The target is a cell wall elongation regulator TseB-like domain-containing protein from Pontibacillus yanchengensis.

Target sequence: MLFFLFIYIYIQIIQDKTSTFDHSKQAAIEETPLEVTNSVTRYHGEYRYDIVAGEGVDETKGYAFVPINNKDEDIFYQMLTNTTTEQEMLSSWKSSCNGCELISIQPAIDKGNPLWELTYVDDKNRYVLDYFLMKNGDFYEQLRFKQ

Starting minibinder sequence: MLSFLKSEDYKDALRFFYRKLKSYLEENGIKYDPKSKSDKQVLKKQAFEFFKELAYKNGIPIFTDDEIKEIAENVVDQLFEKKQ

All structures and binding outcomes here are computed predictions, not measurements.

## Trial 1

Problem: The binder takes leucine 2 to histidine, arginine 15 to leucine, lysine 20 to tyrosine and glutamate 81 to glutamine. Leu2 rests on the target's Gln147 and Lys20 on its Glu46, while Arg15 and Glu81 form salt bridges with its Glu117 and Arg144. Is the variant expected to keep, gain or lose binding?

Solution: It is likely to lose a great deal, so the starting design remains the parent, the best so far. The binder shifts, His2 and Tyr20 find no steady partner, and both salt bridges vanish, plausibly removing anchors from two helices at once.

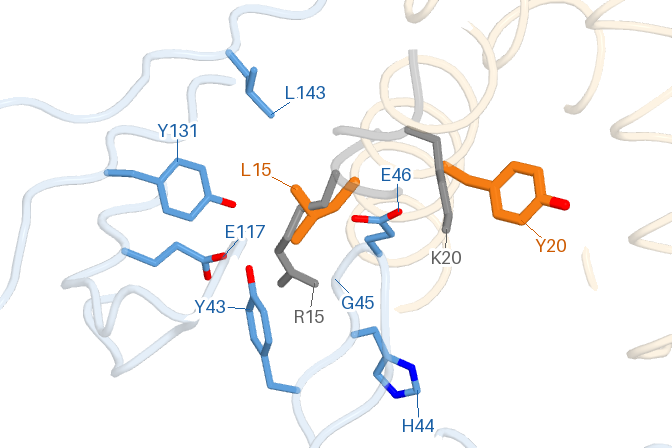
Arginine 15 to leucine and lysine 20 to tyrosine (old side chains gray, new orange) beside the target's Tyr43, Glu46 and Glu117 (blue). Dashes in these pictures mark polar contacts in a single prediction; some don't hold up in repeat predictions, and the text doesn't count them.

## Trial 2

Problem: Leucine 5, in a binder loop against the target's Gln147, goes to phenylalanine. What is the expected affinity change?

Solution: None to speak of, and the parent stays. Phe5 makes no lasting contact, suggesting that this loop contributes little.

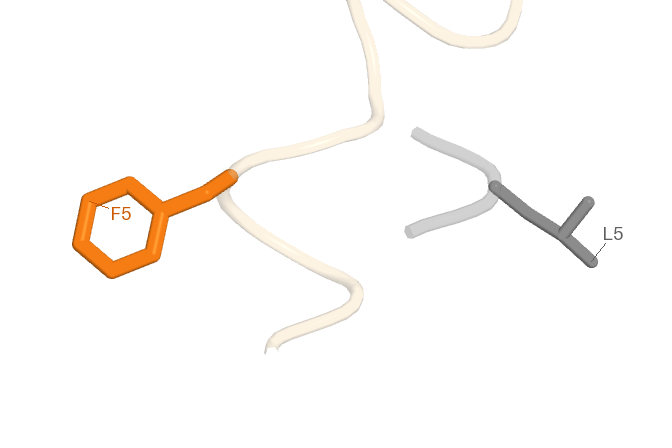
Leucine 5 to phenylalanine, with the old binder overlaid on the new pose.

## Trial 3

Problem: The replacements are lysine 11 to phenylalanine, tyrosine 18 to phenylalanine, arginine 19 to methionine and asparagine 74 to serine. The old residues make polar contacts with the target: Lys11 with Ser104, Glu117 and Thr119, Tyr18 with Glu141, Arg19 with Asp110 and Glu141, and Asn74 with the Lys146 backbone. Is this a predicted improvement or regression?

Solution: Neither, so the parent stays. Those bonds disappear, but Phe11 packs against the target's Tyr127 and Leu129, and Met19 reaches its Tyr131. Hydrophobic packing may make up the difference.

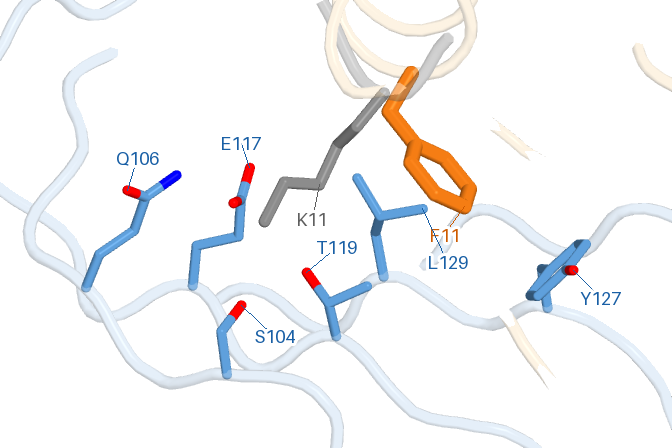
Lysine 11 to phenylalanine near the target's Glu117, Tyr127 and Leu129.

## Trial 4

Problem: Aspartate 12, against the target's His44, goes to leucine. Glutamine 78, which lies along the target's Leu143 and hydrogen-bonds to its Arg144 backbone, goes to glutamate. Should we expect binding to hold, rise or fall?

Solution: It is likely to hold, and the parent stays. Glu78 keeps the backbone bond and adds packing on the target's Phe145. Leu12 lets go of His44 and the binder's Lys11 loses its polar contacts, so gains and losses may cancel.

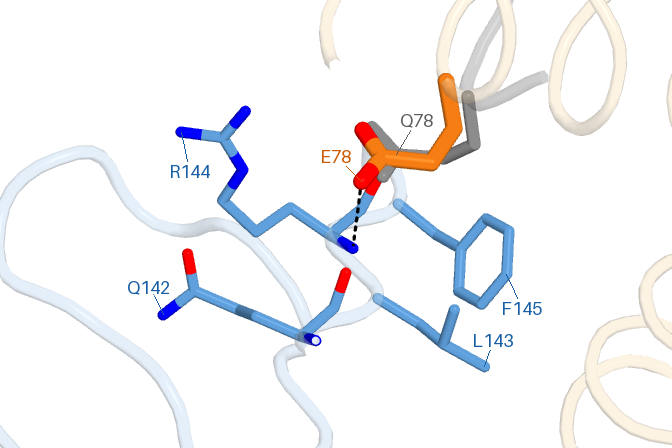
Glutamine 78 to glutamate beside the target's Leu143, Arg144 and Phe145.

## Trial 5

Problem: We try arginine 15 to phenylalanine, lysine 20 to serine, glutamate 81 to isoleucine and lysine 82 to phenylalanine. The old residues engage the target's Glu117, Glu46, Arg144 and Gln142 backbone, respectively. How is affinity expected to change?

Solution: A large decrease is predicted, and the parent stays. No reliable bound structure emerges. Stripping charged partners from both helices is a plausible cause.

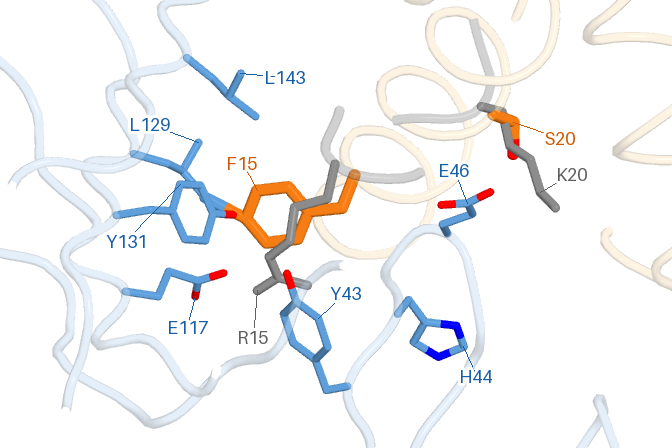
Arginine 15 to phenylalanine and lysine 20 to serine near the target's Tyr43, Glu46 and Glu117.

## Trial 6

Problem: Arginine 15 and phenylalanine 16 each go to tryptophan. Besides its salt bridge, Arg15 packs on the target's Tyr43 and bonds to its His44 backbone, while Phe16 only grazes His44 through Glu46. Would modelled binding improve or regress?

Solution: It regresses badly in the prediction, so the parent stays. The binder's placement becomes uncertain, perhaps because adjacent bulky rings are hard to fit here.

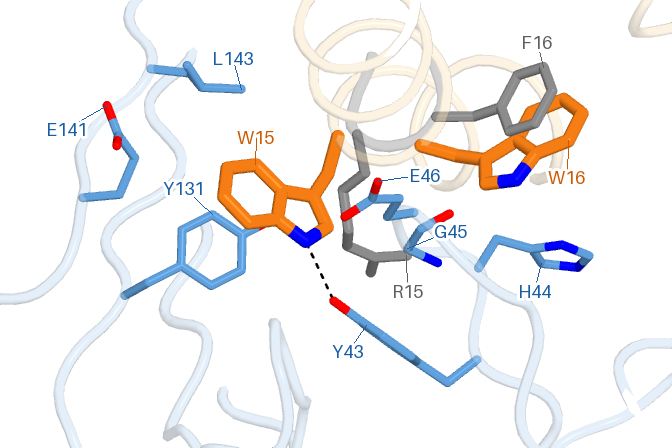
Arginine 15 and phenylalanine 16 to tryptophan beside the target's Tyr43, His44 and Glu46.

## Trial 7

Problem: Leucine 14, packed against the target's Tyr127 and Phe145, goes to glycine. Glutamate 81, paired with the target's Arg144, goes to lysine. Is the variant expected to keep, gain or lose binding?

Solution: It is likely to lose binding, and the parent stays. Gly14 hardly reaches Phe145, and Lys81 has no steady partner. Lost packing, glycine's tendency to loosen helices and the broken salt bridge could all contribute.

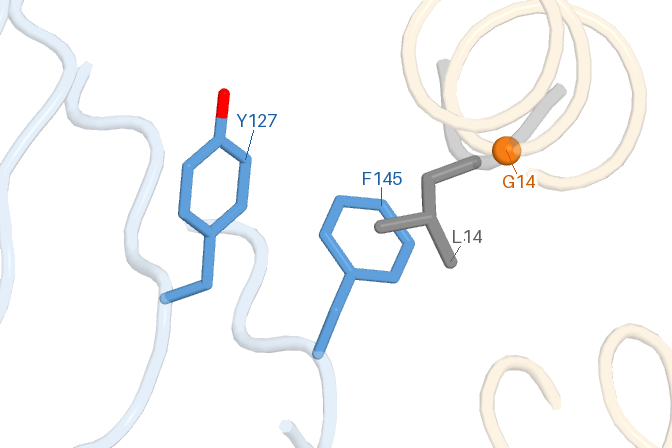
Leucine 14 to glycine opposite the target's Tyr127 and Phe145.

## Trial 8

Problem: The replacements are leucine 5 to isoleucine, leucine 14 to histidine, glutamate 26 to alanine and valine 75 to isoleucine. Leu5 touches the target's Gln147 and Leu14 its aromatic pair, while Glu26 and Val75 only brush its Lys111 and Phe145. What is the expected affinity change?

Solution: Essentially none, so the parent stays. His14 still packs on Phe145, suggesting that a ring can stand in for leucine. The other new residues make no steady target contact.

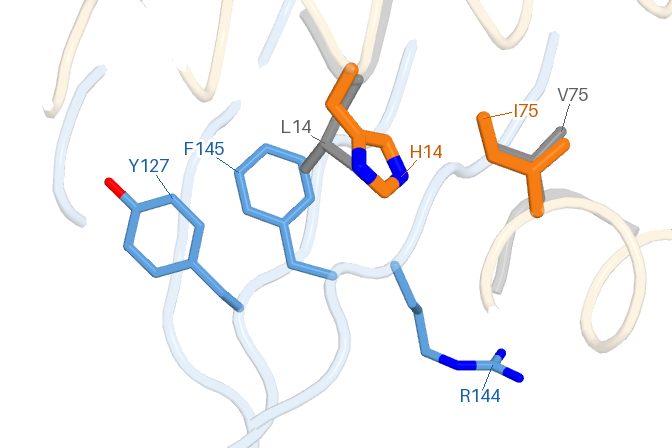
Leucine 14 to histidine and valine 75 to isoleucine near the target's Tyr127 and Phe145.

## Trial 9

Problem: We try leucine 14 to valine, arginine 19 to lysine, serine 23 to methionine and valine 75 to histidine. On the target, Leu14 contacts Tyr127 and Phe145, Arg19 bridges Asp110 and Glu141, Ser23 hydrogen-bonds to Glu46, and Val75 skims Phe145. Is this a predicted improvement or regression?

Solution: A regression, and the parent stays. Val14 misses Tyr127, Lys19 misses Glu141, and Met23 packs on Glu46 without a hydrogen bond. Since other variants tolerate the first two losses, the cost may be cumulative.

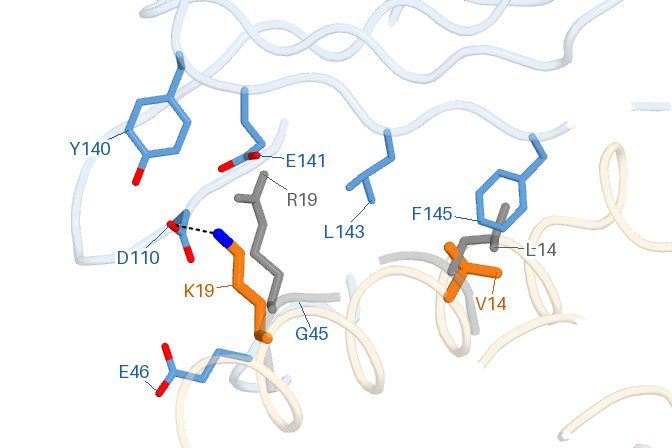
Arginine 19 to lysine and leucine 14 to valine near the target's Asp110, Glu141 and Phe145.

## Trial 10

Problem: Asparagine 74, in the binder's third helix, hydrogen-bonds to the backbone of the target's Lys146. It goes to lysine. Is binding expected to hold, rise or fall?

Solution: It is likely to rise, and this variant becomes the parent. Lys74 keeps the same backbone bond, so its contacts do not explain the gain. Lysine's greater preference for helices might help.

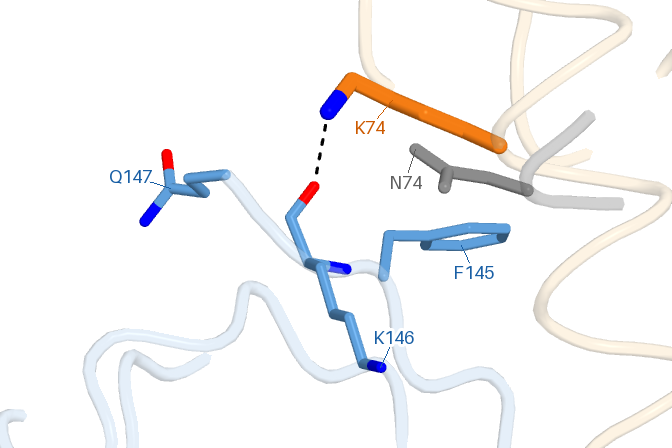
Asparagine 74 to lysine beside the target's Phe145, Lys146 and Gln147.

## Trial 11

Problem: The replacements are leucine 14 to serine, lysine 20 to leucine, glutamine 78 to serine and lysine 82 to glutamate. In the new parent, Leu14 and Gln78 pack on the target's Phe145, Lys20 meets its Glu46, and Lys82 pairs with its Glu141. What affinity change is expected?

Solution: A large predicted decrease, so the parent stays. The binder shifts, Leu20 loses Glu46, and Glu82 sits near the like-charged Glu141, which also loses its contacts with the binder's Tyr18. Repulsion may compound the effect of smaller side chains at 14 and 78.

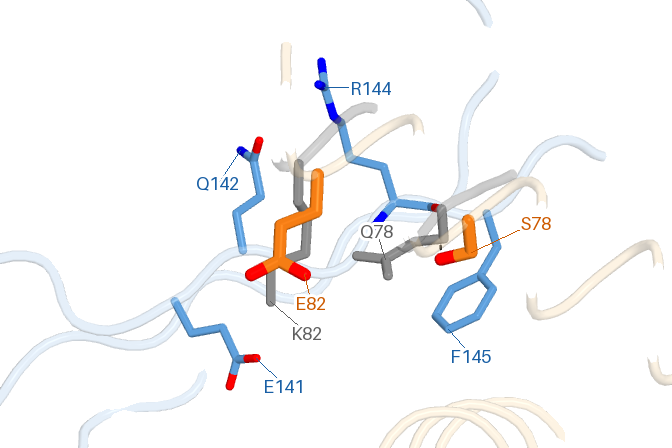
Glutamine 78 to serine and lysine 82 to glutamate near the target's Glu141 and Arg144, with the old binder overlaid on the new pose.

## Trial 12

Problem: Aspartate 12, against the target's His44, goes to isoleucine. Arginine 15, bonded to the target's Tyr43, His44, Glu117 and Tyr131, goes to leucine. Is predicted binding better or worse than the parent's?

Solution: Neither; it is on par, and the parent stays. The binder shifts, with Ile12 on His44 and Leu15 on the target's Gly45. Arginine's network is apparently dispensable in this setting, so its loss alone may not explain trial 1.

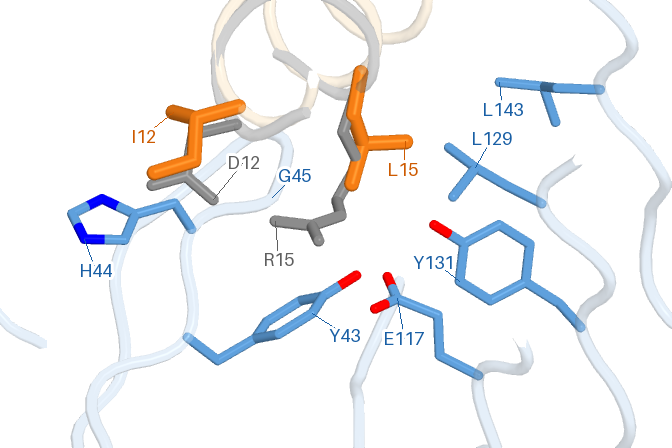
Arginine 15 to leucine and aspartate 12 to isoleucine near the target's His44, Gly45 and Glu117.

## Trial 13

Problem: We try lysine 11 to glutamate, aspartate 12 to methionine, arginine 15 to histidine and glutamate 81 to tyrosine. Lys11 and Arg15 both pair with the target's Glu117, Asp12 touches its His44, and Glu81 now pairs with its Lys146. Is the variant expected to keep, gain or lose binding?

Solution: It is likely to lose heavily, and the parent stays. The complex cannot be modelled confidently. The target's Glu117 would lose its positive partners and face a negative charge, a plausible contributor.

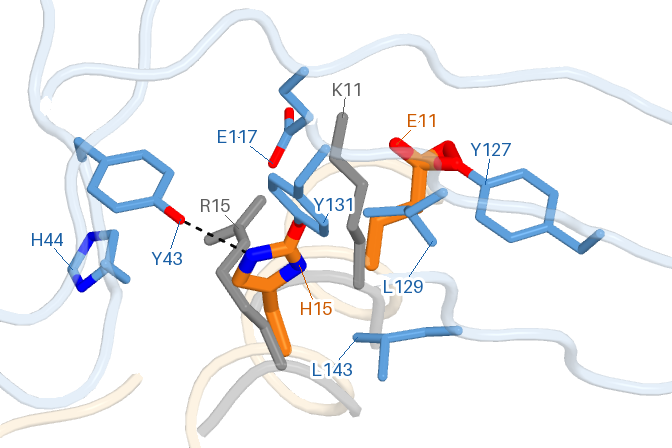
Arginine 15 to histidine and lysine 11 to glutamate near the target's Tyr43, Glu117 and Tyr127.

## Trial 14

Problem: The replacements are arginine 15 to lysine, lysine 74 to arginine, glutamine 78 to arginine and glutamate 81 to leucine. Arg15 holds its polar network, Lys74 and Gln78 bond to the target's backbone, and Glu81 pairs with its Lys146. What is the expected affinity change?

Solution: A steep decrease, so the parent stays. No dependable pose appears. The third helix becomes more positive, which may suit the target's Arg144 and Lys146 poorly.

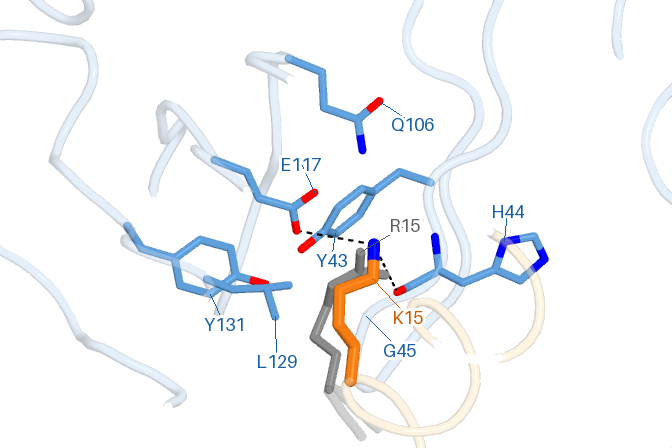
Arginine 15 to lysine near the target's Tyr43, Glu117 and Tyr131.

## Trial 15

Problem: We try aspartate 12 to arginine, phenylalanine 16 to tryptophan, lysine 20 to alanine and glutamate 81 to proline. On the target, Asp12 touches His44, Phe16 grazes Gly45 and Glu46, Lys20 meets Glu46, and Glu81 pairs with Lys146. Is this a predicted improvement or regression?

Solution: A large regression, and the parent stays. Trp16 picks up His44, but the other new residues lose their partners. Proline may also disrupt the end of the third helix.

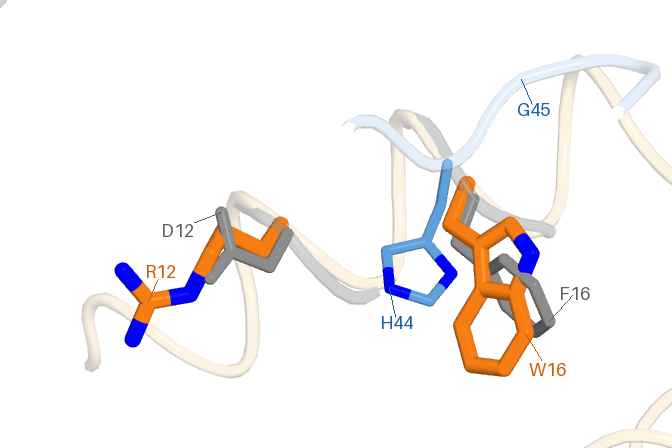
Phenylalanine 16 to tryptophan and aspartate 12 to arginine beside the target's His44 and Gly45, with the old binder overlaid on the new pose.

## Trial 16

Problem: Lysine 11, bonded to the target's Ser104, Glu117 and Thr119, goes to leucine. Lysine 22, paired with the target's Glu141, goes to glutamate. Would we expect binding to hold, rise or fall?

Solution: It is likely to rise, and both replacements enter the parent. Leu11 packs on the target's Tyr127, while the binder's Arg15 gains Leu129 and its Tyr18 trades Glu141 for Phe145. Hydrophobic packing may outweigh Glu22's like charge near Glu141, though neither replacement is tested alone.

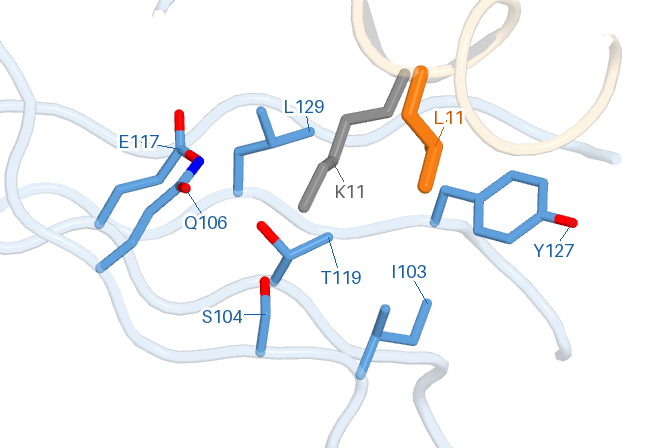
Lysine 11 to leucine near the target's Glu117, Thr119 and Tyr127.

## Trial 17

Problem: The replacements are aspartate 12 to asparagine, serine 23 to lysine, lysine 74 to arginine and glutamate 81 to glutamine. In this parent, Asp12 touches the target's His44, Ser23 bonds to its Glu46, Lys74 to its Lys146 and Gln147 backbone, and Glu81 to its Arg144. How is affinity expected to change?

Solution: A decrease is predicted, so the parent stays. Asn12 keeps His44, but Lys23 merely packs on Glu46, Arg74 drops Gln147, and Gln81 hardly reaches Arg144. These lost polar contacts probably add up.

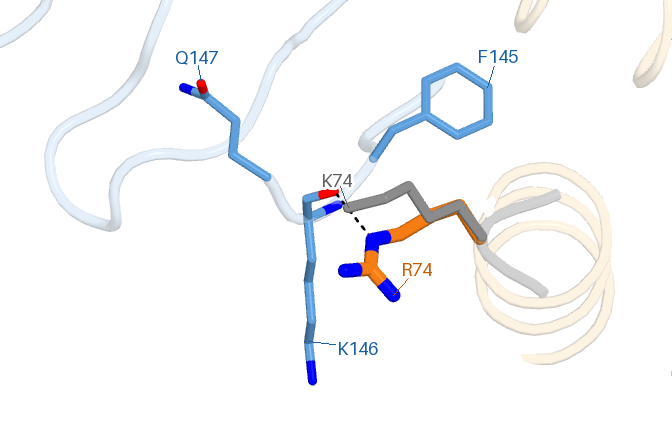
Lysine 74 to arginine beside the target's Lys146 and Gln147.

## Trial 18

Problem: We try serine 7 to valine, leucine 25 to isoleucine, isoleucine 60 to methionine and glutamine 78 to glutamate. Only Gln78 steadily touches the target, along Leu143 through Phe145. Is this a predicted improvement or regression?

Solution: An improvement, and all four replacements are kept. Val7 packs on the target's Tyr127, and Glu78 takes over the Arg144 salt bridge from the binder's Glu81. Ile25 and Met60 make no steady target contact. Either new contact could help, but Glu78 accompanied no gain in trial 4, so context may matter.

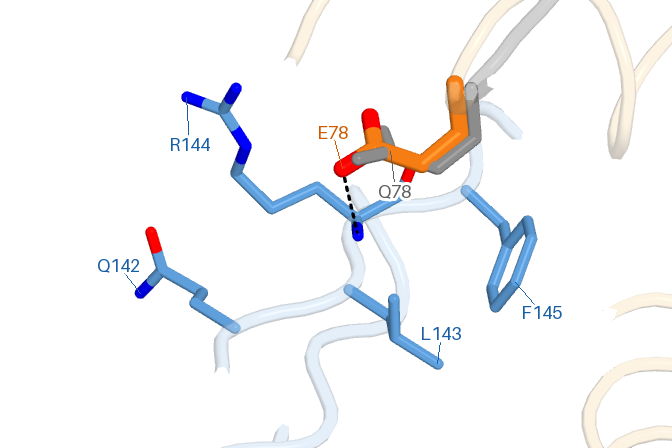
Glutamine 78 to glutamate beside the target's Leu143, Arg144 and Phe145.

## What the target wants

The best design combines the replacements from trials 10, 16 and 18. It is predicted to bind far better than the start, with a confidently modelled interface.

Final sequence: MLSFLKVEDYLDALRFFYRKLESYIEENGIKYDPKSKSDKQVLKKQAFEFFKELAYKNGMPIFTDDEIKEIAEKVVDELFEKKQ

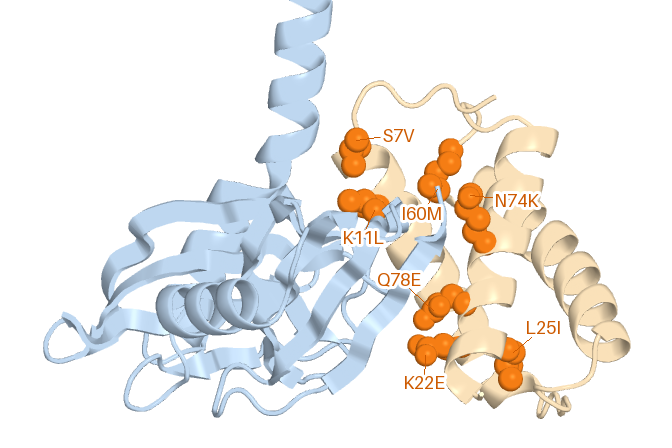
The final complex, with the target pale blue, the binder pale orange and changed side chains as orange spheres.

On the binder's first helix, the predictions favor hydrophobic side chains facing the target's Tyr127, Leu143 and Phe145. Val7, Tyr10, Leu11, Leu14 and Tyr18 cover this surface. Position 14 tolerates histidine, but every variant with a smaller residue there fares worse.

Beside that patch, the favored design answers the target's Glu117, Asp110 and Glu141 with Arg15 and Arg19, although each can be replaced in some combinations. Binder Lys20 and Ser23 meet the target's Glu46, and every variant changing either loses predicted binding.

On the third helix, the predictions favor Lys74 bonding to the target's backbone, an acidic partner for its Arg144, and Lys82 near its Glu141. They argue against removing the binder's Glu81, or placing glutamate at 11, tryptophan at 16 or arginine at 74. These cautions all come from combined replacements, so they point to likely risks without isolating a cause.